# Side-chain replacements in a nanobody designed against YdfQ

The starting design was a 119-residue nanobody (VHH), modelled with all three complementarity-determining regions (CDRs) against the thioredoxin-like protein YdfQ from Bacillaceae. All structures and binding effects described here were computed, not measured.

Target sequence: MREFKQLTSIAMVKNFVQSHSLTFLFISRPDCSVCHGLFPQVQALMSHYPEIKPGHINADQVPETAGEFSVFTVPVLLLFVEGKEYLREARIVHLQLLDEKVGRIYKNVAG

Starting nanobody: EVQLVESGGGLVQPGRSLTLSCAASGFTFRGYIMGWYRQAPGKQRELVAAIIKGRTHYADSVKGRFTISRDNAKNSIYLQMNSLRPEDTALYYCARIRSLDAPLDGNVWGQGTQVTVSS

Co-folded model of the target and the binder:
């Protein structure tokens, strides 16, 4: 299980994405039951990708997330390469497809 | 203090057009989802359209007829309503939206502007 960095302000979020070559964001809200079920599975998936720096955003604590990443609903999963968005999964997340997409990007960058 | 002030409602004939406006103040406008809800008599308040950073979402009943737009410099959103039908009659509310999948009590609301579509 990967420990995700808790990003508690928009400044922390921006700095996190820009400070690392590979970053992954899990955007959720406390009252999102789908998010609660999904997060442990994403934590397990991220264990396969040690070079990805994973972070978590509570969109109620960081409401600017909506404007920063064009987020209407949660969950939203984002992967950045050198600060640029390369992958976005929202609403219904298919873990096998997510793993395939992340794996392809990861191999090209970390490999 | 967060304030949302709607304008542009009125009585129009079916098939005609109206533009609603909403002026916002008291918060950092560009960081939030903004949108329009409507409530017909005896019905629950329902989403019409929402906008954030150039992305839009529309209720199925208004797709192709209504267009939401946003002007961050004027802290305003607009709803262009074309091909109006009697079933569009409702009180229209501007909203600062917490999330489209969250309970409505997390939203901030304006006072509403009435749109009536009848012959």
């Amino acid at each position: 299980m990967r420990e995700f960095k808790q990003l508690t302000s928009i400044a922390m979020v921006k700095n996190f994405v820009q400070s690392h070559s590979l970053t992954f964001l899990f955007i959720s809200r406390p009252d999102c039951s789908v998010c609660h079920g999904l997060f442990p599975q994403v934590q397990a998936l991220m264990s396969h990708y040690p070079e990805i720096k994973p972070g978590h955003i509570n969109a109620d604590q960081v409401p600017e997330t909506a404007g920063e990443f064009s987020v209407f609903t949660v969950p939203v999963l984002l992967l950045f390469v050198e600060g640029k968005e390369y992958l976005r999964e929202a609403r219904i997340v298919h873990l096998q497809l997510l793993d395939e997409k992340v794996g392809r990007i990861y191999k090209n960058v970390a490999g | 203090e967060v304030q949302l002030v709607e304008s542009g409602g009125g009585l129009v004939q079916p098939g005609r057009s109206l533009t609603l406006s909403c002026a916002a103040s008291g918060f950092t406008f560009r960081g939030y989802i903004m949108g329009w809800y409507r409530q017909a008599p005896g019905k629950q308040r329902e989403l019409v359209a929402a906008i954030i950073k150039g992305r839009t979402h529309y209720a199925d009943s208004v797709k192709g007829r209504f267009t939401i737009s946003r002007d961050n410099a004027k802290n305003s959103i607009y709803l262009q309503m074309n091909s109006l039908r009697p079933e569009d009659t409702a009180l229209y509310y501007c909203a600062r939206i917490r999330s489209l999948d969250a309970p409505l009590d997390g939203n901030v609301w304006g006072q509403g502007t009435q749109v009536t579509v009848s012959s």

Numbering is sequential along each chain and follows no antibody scheme. In CDR1, Gly31 formed a backbone-to-backbone hydrogen bond with target Gly67, Tyr32 rested on target Pro63, and Ile33 lay against target Ala66 and Phe72. In CDR2, Ile52, Arg55 and His57 gathered around the same phenylalanine, while Lys53 hydrogen-bonded to the backbone of target Glu68. In CDR3, Ser99 and Leu100 bonded to the backbone of target Phe72, Arg98 formed salt bridges with target Asp31 and Asp60, and Asp101 paired with target Arg29.

Each variant was made from, and compared with, the running best, initially this design. All replacements were in the nanobody.

## Ile52Val + His57Glu

Predicted binding was improved by Ile52Val + His57Glu. Valine, one carbon smaller than isoleucine, kept the packing against target Ala66, Ser70 and Phe72 but no longer reached Gly67. Glutamate lay against target Phe72, as histidine had. These contacts did not explain the gain or show which replacement produced it. Both were carried forward.

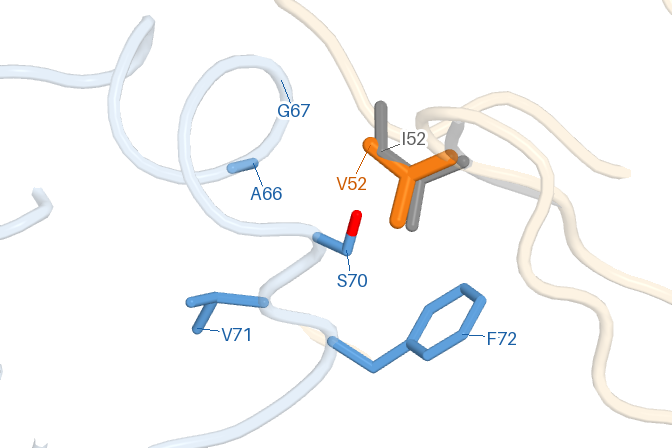
Ile52Val beside target Ala66, Ser70 and Phe72, with the old side chain in gray, the new one in orange and target residues in blue. Here and below, any dashes link polar atoms that lie close in one sampled model; only those that persist from model to model count as bonds in the text.

## Glu57Asp

Glu57Asp left predicted binding essentially unchanged. The shorter side chain retained both the negative charge and the contact with target Phe72, suggesting that exact reach mattered little here. The running best kept Glu57.

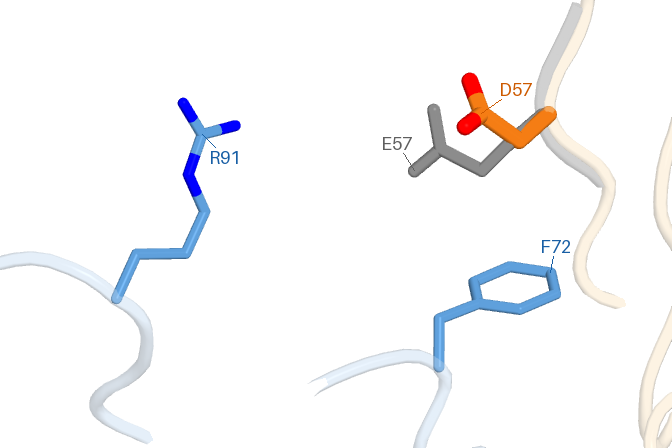
Glu57Asp with target Phe72 and Arg91.

## Ala50Tyr

Ala50Tyr was predicted to destabilize the complex. The methyl group of this CDR2 alanine had packed against target Phe72, whereas the tyrosine variant could not be placed reliably on the target. A phenol ring may have been too large for the available space, and Ala50 was retained.

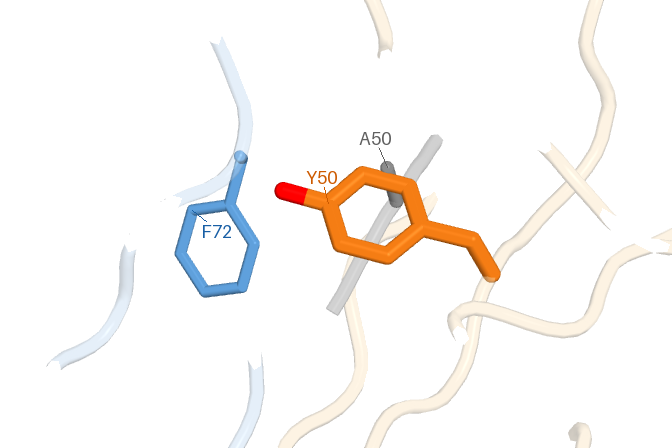
Ala50Tyr next to target Phe72.

## Arg30Asn

The Arg30Asn variant was expected to bind about as well as the running best. Both residues only grazed target Gly67, so this CDR1 position appeared peripheral enough to tolerate a shorter, neutral side chain. The replacement was not adopted.

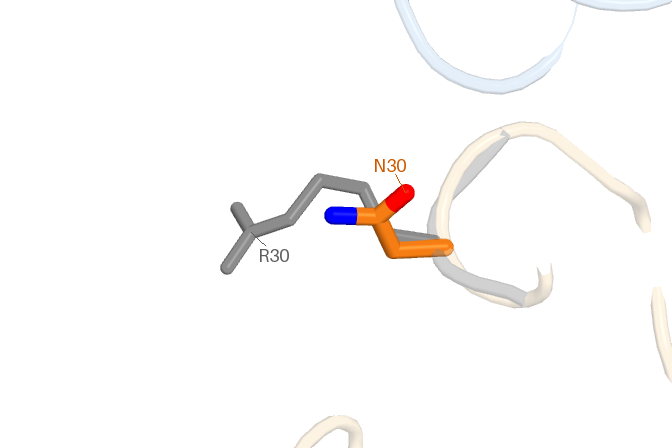
Arg30Asn, with no target residue close enough to be drawn.

## Glu57Leu + Arg98Gly + Ser99Tyr

Predicted binding was greatly reduced by Glu57Leu + Arg98Gly + Ser99Tyr. Previously, Glu57 had touched target Phe72, Arg98 had bridged target Asp31 and Asp60, and Ser99 had contacted target Arg29 and the Phe72 backbone. No dependable arrangement emerged for the variant, which was discarded. Glycine cannot supply the salt bridges, a plausible cause, although the other replacements may also have contributed.

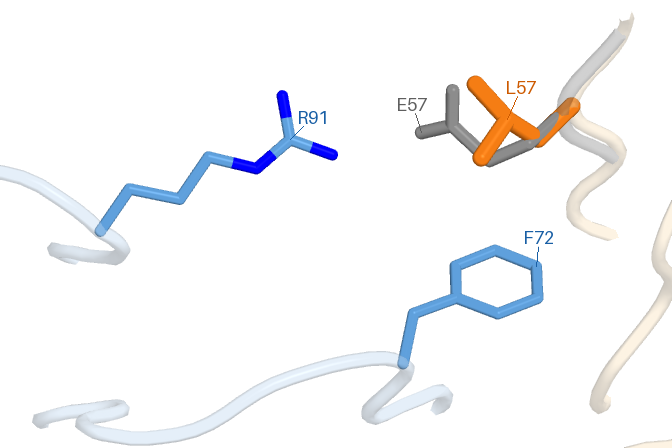
Glu57Leu, laid onto the earlier design's pose, with target Phe72 and Arg91.

## Gly31Tyr

With Gly31Tyr, the nanobody was expected to be a much stronger binder. Glycine had offered only its backbone hydrogen bond to target Gly67. Tyrosine preserved that bond, packed against target Ile10 and Glu64, and hydrogen-bonded to target Lys14. Its ring and polar hydroxyl probably suited this helical surface, where nonpolar and charged side chains lie together, extending the interface at no cost to the existing bond. Tyr31 entered the running best.

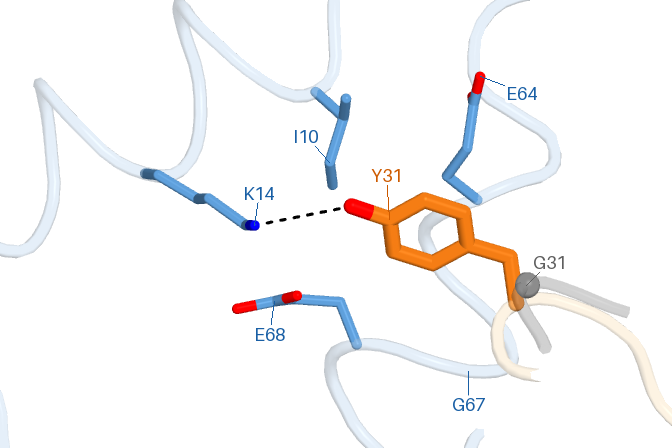
Gly31Tyr among target Ile10, Lys14, Glu64 and Gly67.

## Gly54Asp

Gly54Asp was predicted to stabilize the complex. This CDR2 glycine had made no persistent contact, whereas aspartate formed a hydrogen bond with Ser70 in a target loop. Nanobody Lys53 meanwhile lost its backbone hydrogen bond to that serine. A carboxylate is a good acceptor for a hydroxyl group, which may have made the exchange favorable. Asp54 was carried forward.

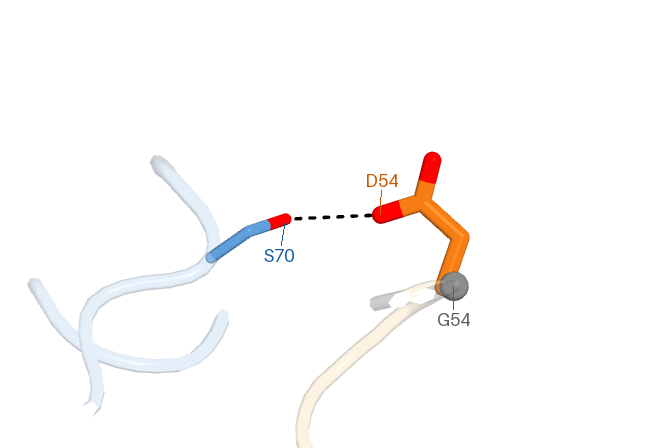
Gly54Asp beside target Ser70.

## Tyr31Phe + Arg98Gly + Asp101Glu

A much weaker binder was expected from Tyr31Phe + Arg98Gly + Asp101Glu. Lacking the hydroxyl, Phe31 kept its contacts with target Glu64 and Gly67 but lost those with Lys14 and Ile10. Gly98 gave up both salt bridges. Glu101 still touched target Thr73 but, despite its conserved charge, no longer paired with Arg29 or bonded to the Val74 backbone. Nanobody Ala50 also lost contact with target Phe72. The damage could not be assigned to one replacement, and none was kept.

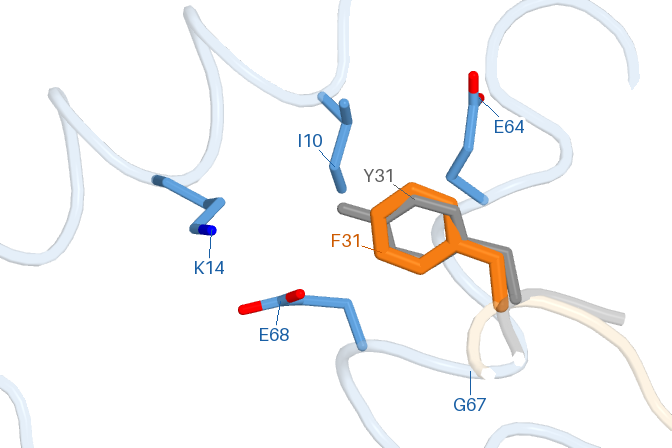
Tyr31Phe with target Ile10, Lys14, Glu64 and Gly67.

## Glu57Lys

Predicted binding was about the same after Glu57Lys. In the running best, glutamate packed against target Phe72 and formed a salt bridge with target Arg91. Lysine preserved the packing but put a positive charge near that arginine. Tolerance of this reversal suggested that the salt bridge contributed little. Glu57 stayed in place.

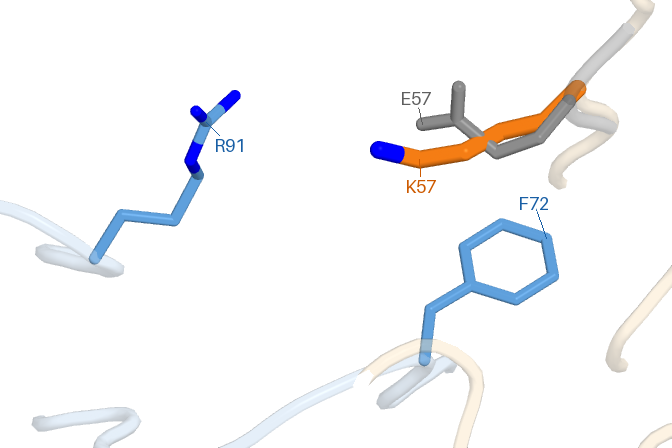
Glu57Lys near target Phe72 and Arg91.

## Tyr32Thr + Arg98Lys

Together, Tyr32Thr + Arg98Lys were predicted to destabilize the complex severely. Threonine lost the contact with target Pro63, and lysine only brushed target Asp60, forming neither salt bridge. Nanobody Tyr31 traded packing on target Ile10 for Gly67, and nanobody Lys53 ceased packing against target Ser70. Lysine's single amino group may have been unable to span two carboxylates as arginine's broad guanidinium did, but the loss of the Tyr32 ring could also have mattered. The pair was rejected.

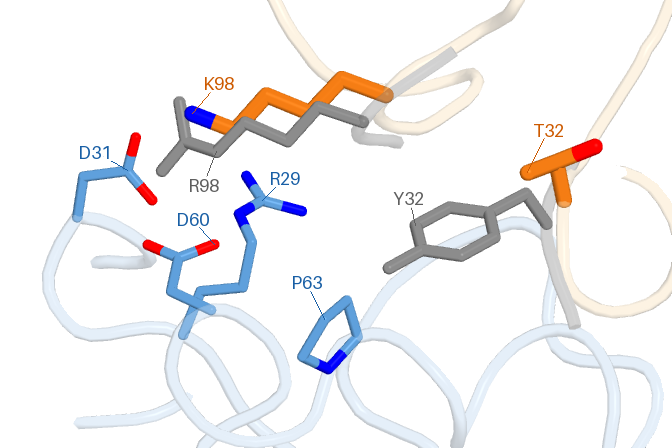
Arg98Lys and Tyr32Thr with target Arg29, Asp31, Asp60 and Pro63.

## Asp101Ile

Asp101Ile reduced predicted binding. Isoleucine maintained packing against target Thr73 but could form neither the salt bridge with target Arg29 nor the hydrogen bond to the Val74 backbone. Nanobody Ser99 also lost its bond to target Phe72. A new bond from the nanobody Arg98 backbone to target Arg29 apparently did not compensate, consistent with this polar site preferring a carboxylate. Asp101 was retained.

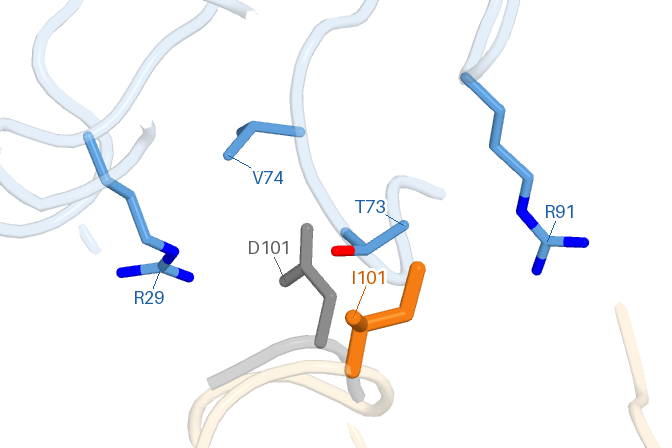
Asp101Ile with target Arg29, Thr73 and Val74.

## Pro103Asn

Pro103Asn had no appreciable effect on predicted binding. The CDR3 proline had lacked a lasting contact, and asparagine only skimmed target Asp31. Elsewhere, nanobody Arg55 and Arg98 gained packing on target Arg88 and Arg29, respectively. Nanobody Ser99 switched its hydrogen bond from target Phe72 to Thr73, and nanobody Asp101 lost its contacts with target Thr73 and Val74. These shifts may have offset one another, and Pro103 was kept.

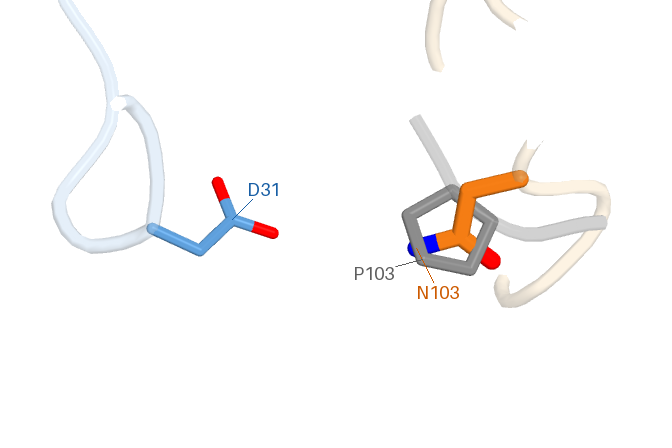
Pro103Asn near target Asp31.

## Val52Met

The Val52Met variant was expected to be a far weaker binder. Valine had fitted against target Ala66, Ser70 and Phe72, but with methionine the nanobody's placement became uncertain. Since both valine and isoleucine had been accommodated, the site probably preferred a compact, branched side chain to a longer, flexible one. Val52 remained.

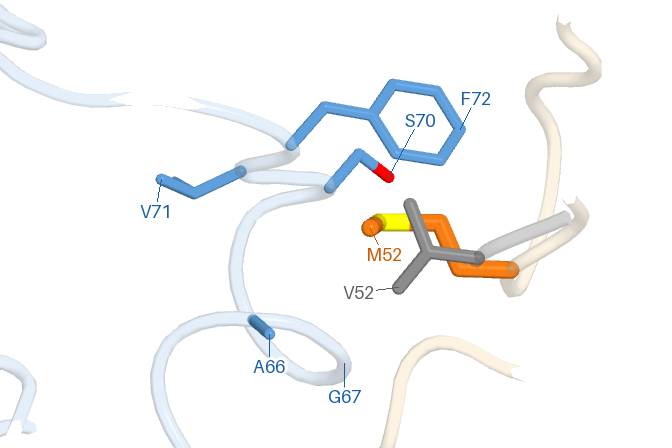
Val52Met among target Ala66, Ser70 and Phe72.

## Tyr32Trp

Predicted binding was reduced with Tyr32Trp. Tryptophan rested on target Pro63 as tyrosine had, and nanobody Arg55 gained packing against target Arg88, so the contacts did not account for the decline. The larger indole may simply have fitted less well. It was not carried forward.

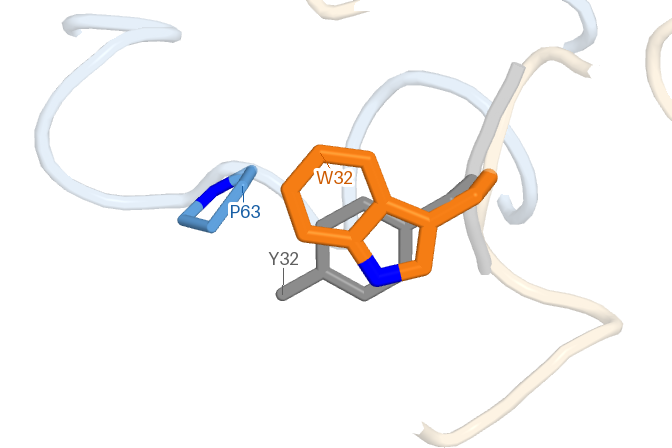
Tyr32Trp beside target Pro63.

## Ala50Phe + Arg98Phe

Ala50Phe + Arg98Phe was predicted to destabilize the complex greatly. One ring replaced the methyl group beside target Phe72, and the other removed the charge that had paired with target Asp31 and Asp60. The variant had no trustworthy bound model and was dropped. Crowding, as proposed for Ala50Tyr, and loss of the salt bridges were both plausible causes.

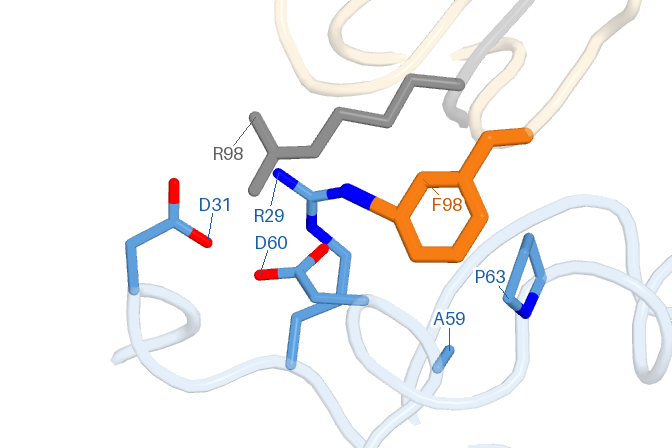
Arg98Phe with target Arg29, Asp31, Asp60 and Pro63.

## Tyr31Thr + Lys53Asn + Arg98His

Tyr31Thr + Lys53Asn + Arg98His sharply reduced predicted binding. Thr31 held on to target Glu64 and Gly67 but did not reach Ile10 or Lys14. Lys53 had bonded to the target Glu68 backbone and packed against Ser70; asparagine instead bonded to the target Gly67 backbone and Ser70, while nanobody Asp54 lost its bond to that serine. His98 hydrogen-bonded to target Asp60 and, through its backbone, to Arg29, but formed no salt bridge. The new bonds apparently could not offset the combined losses, and the running best stood.

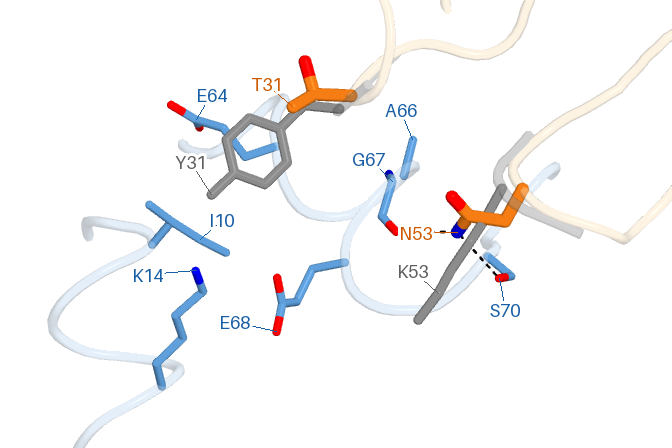
Tyr31Thr and Lys53Asn with target Ile10, Lys14, Glu64, Gly67, Glu68 and Ser70.

## Lys53Ser + Glu57His + Ser99Gly

The Lys53Ser + Glu57His + Ser99Gly variant was expected to be a stronger binder. Ser53 exchanged the bond to target Glu68 for bonds to the Gly67 backbone and Ser70, still packing against the latter, and nanobody Asp54 lost its bond to that serine. His57 stayed against target Phe72 without the Arg91 salt bridge. Gly99 gave up the bond to the target Phe72 backbone and only lightly touched that residue and Arg29. A short polar residue at position 53 may have suited the nearby target groups, but its effect was not isolated. All three replacements were adopted.

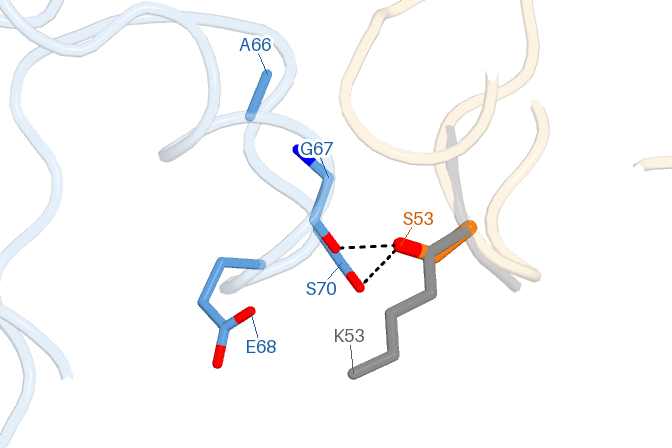
Lys53Ser with target Ala66, Gly67, Glu68 and Ser70.

## Final design and target preferences

The overall best design carried Gly31Tyr + Ile52Val + Lys53Ser + Gly54Asp + Ser99Gly, with position 57 back at its original histidine. It was expected to be a much stronger binder than the starting design, and its interface was modelled with confidence.

Final nanobody: EVQLVESGGGLVQPGRSLTLSCAASGFTFRYYIMGWYRQAPGKQRELVAAIVSDRTHYADSVKGRFTISRDNAKNSIYLQMNSLRPEDTALYYCARIRGLDAPLDGNVWGQGTQVTVSS

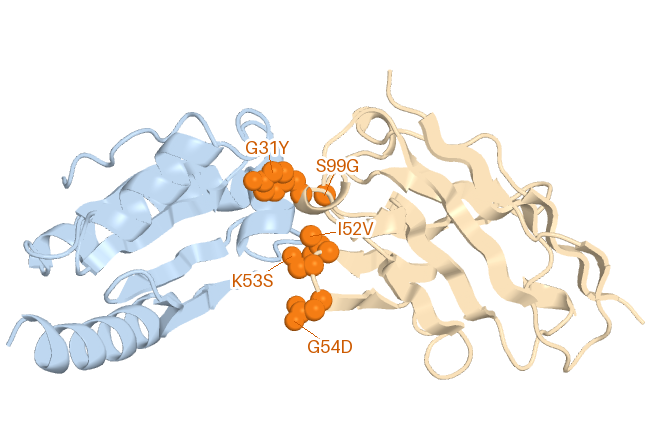
The final complex, with the target in pale blue, the nanobody in pale orange and side chains that differ from the start as orange spheres.

The predictions favored a close fit around target Phe72, supplied by nanobody Ile33, Ala50, Val52, Arg55, His57 and Leu100, with compact side chains at positions 50 and 52. On the target helices, they favored tyrosine at nanobody position 31, reaching target Ile10, Lys14 and Glu64, and at position 32, over target Pro63. Short polar residues at nanobody positions 53 and 54 suited the region around target Ser70, although the Asp54 hydrogen bond did not persist in the final model.

In CDR3, the preferred residues were Arg98, facing target Asp31 and Asp60, and Asp101, facing target Arg29. Every variant lacking Arg98 had far weaker predicted binding, though each also carried other replacements. Nanobody positions 30, 57 and 103 tolerated the single replacements tried. The predictions argued against aromatic bulk at nanobody position 50, methionine at 52, tryptophan at 32 and disruption of the CDR3 salt bridges, which even replacements of the same charge did not preserve in the combinations examined.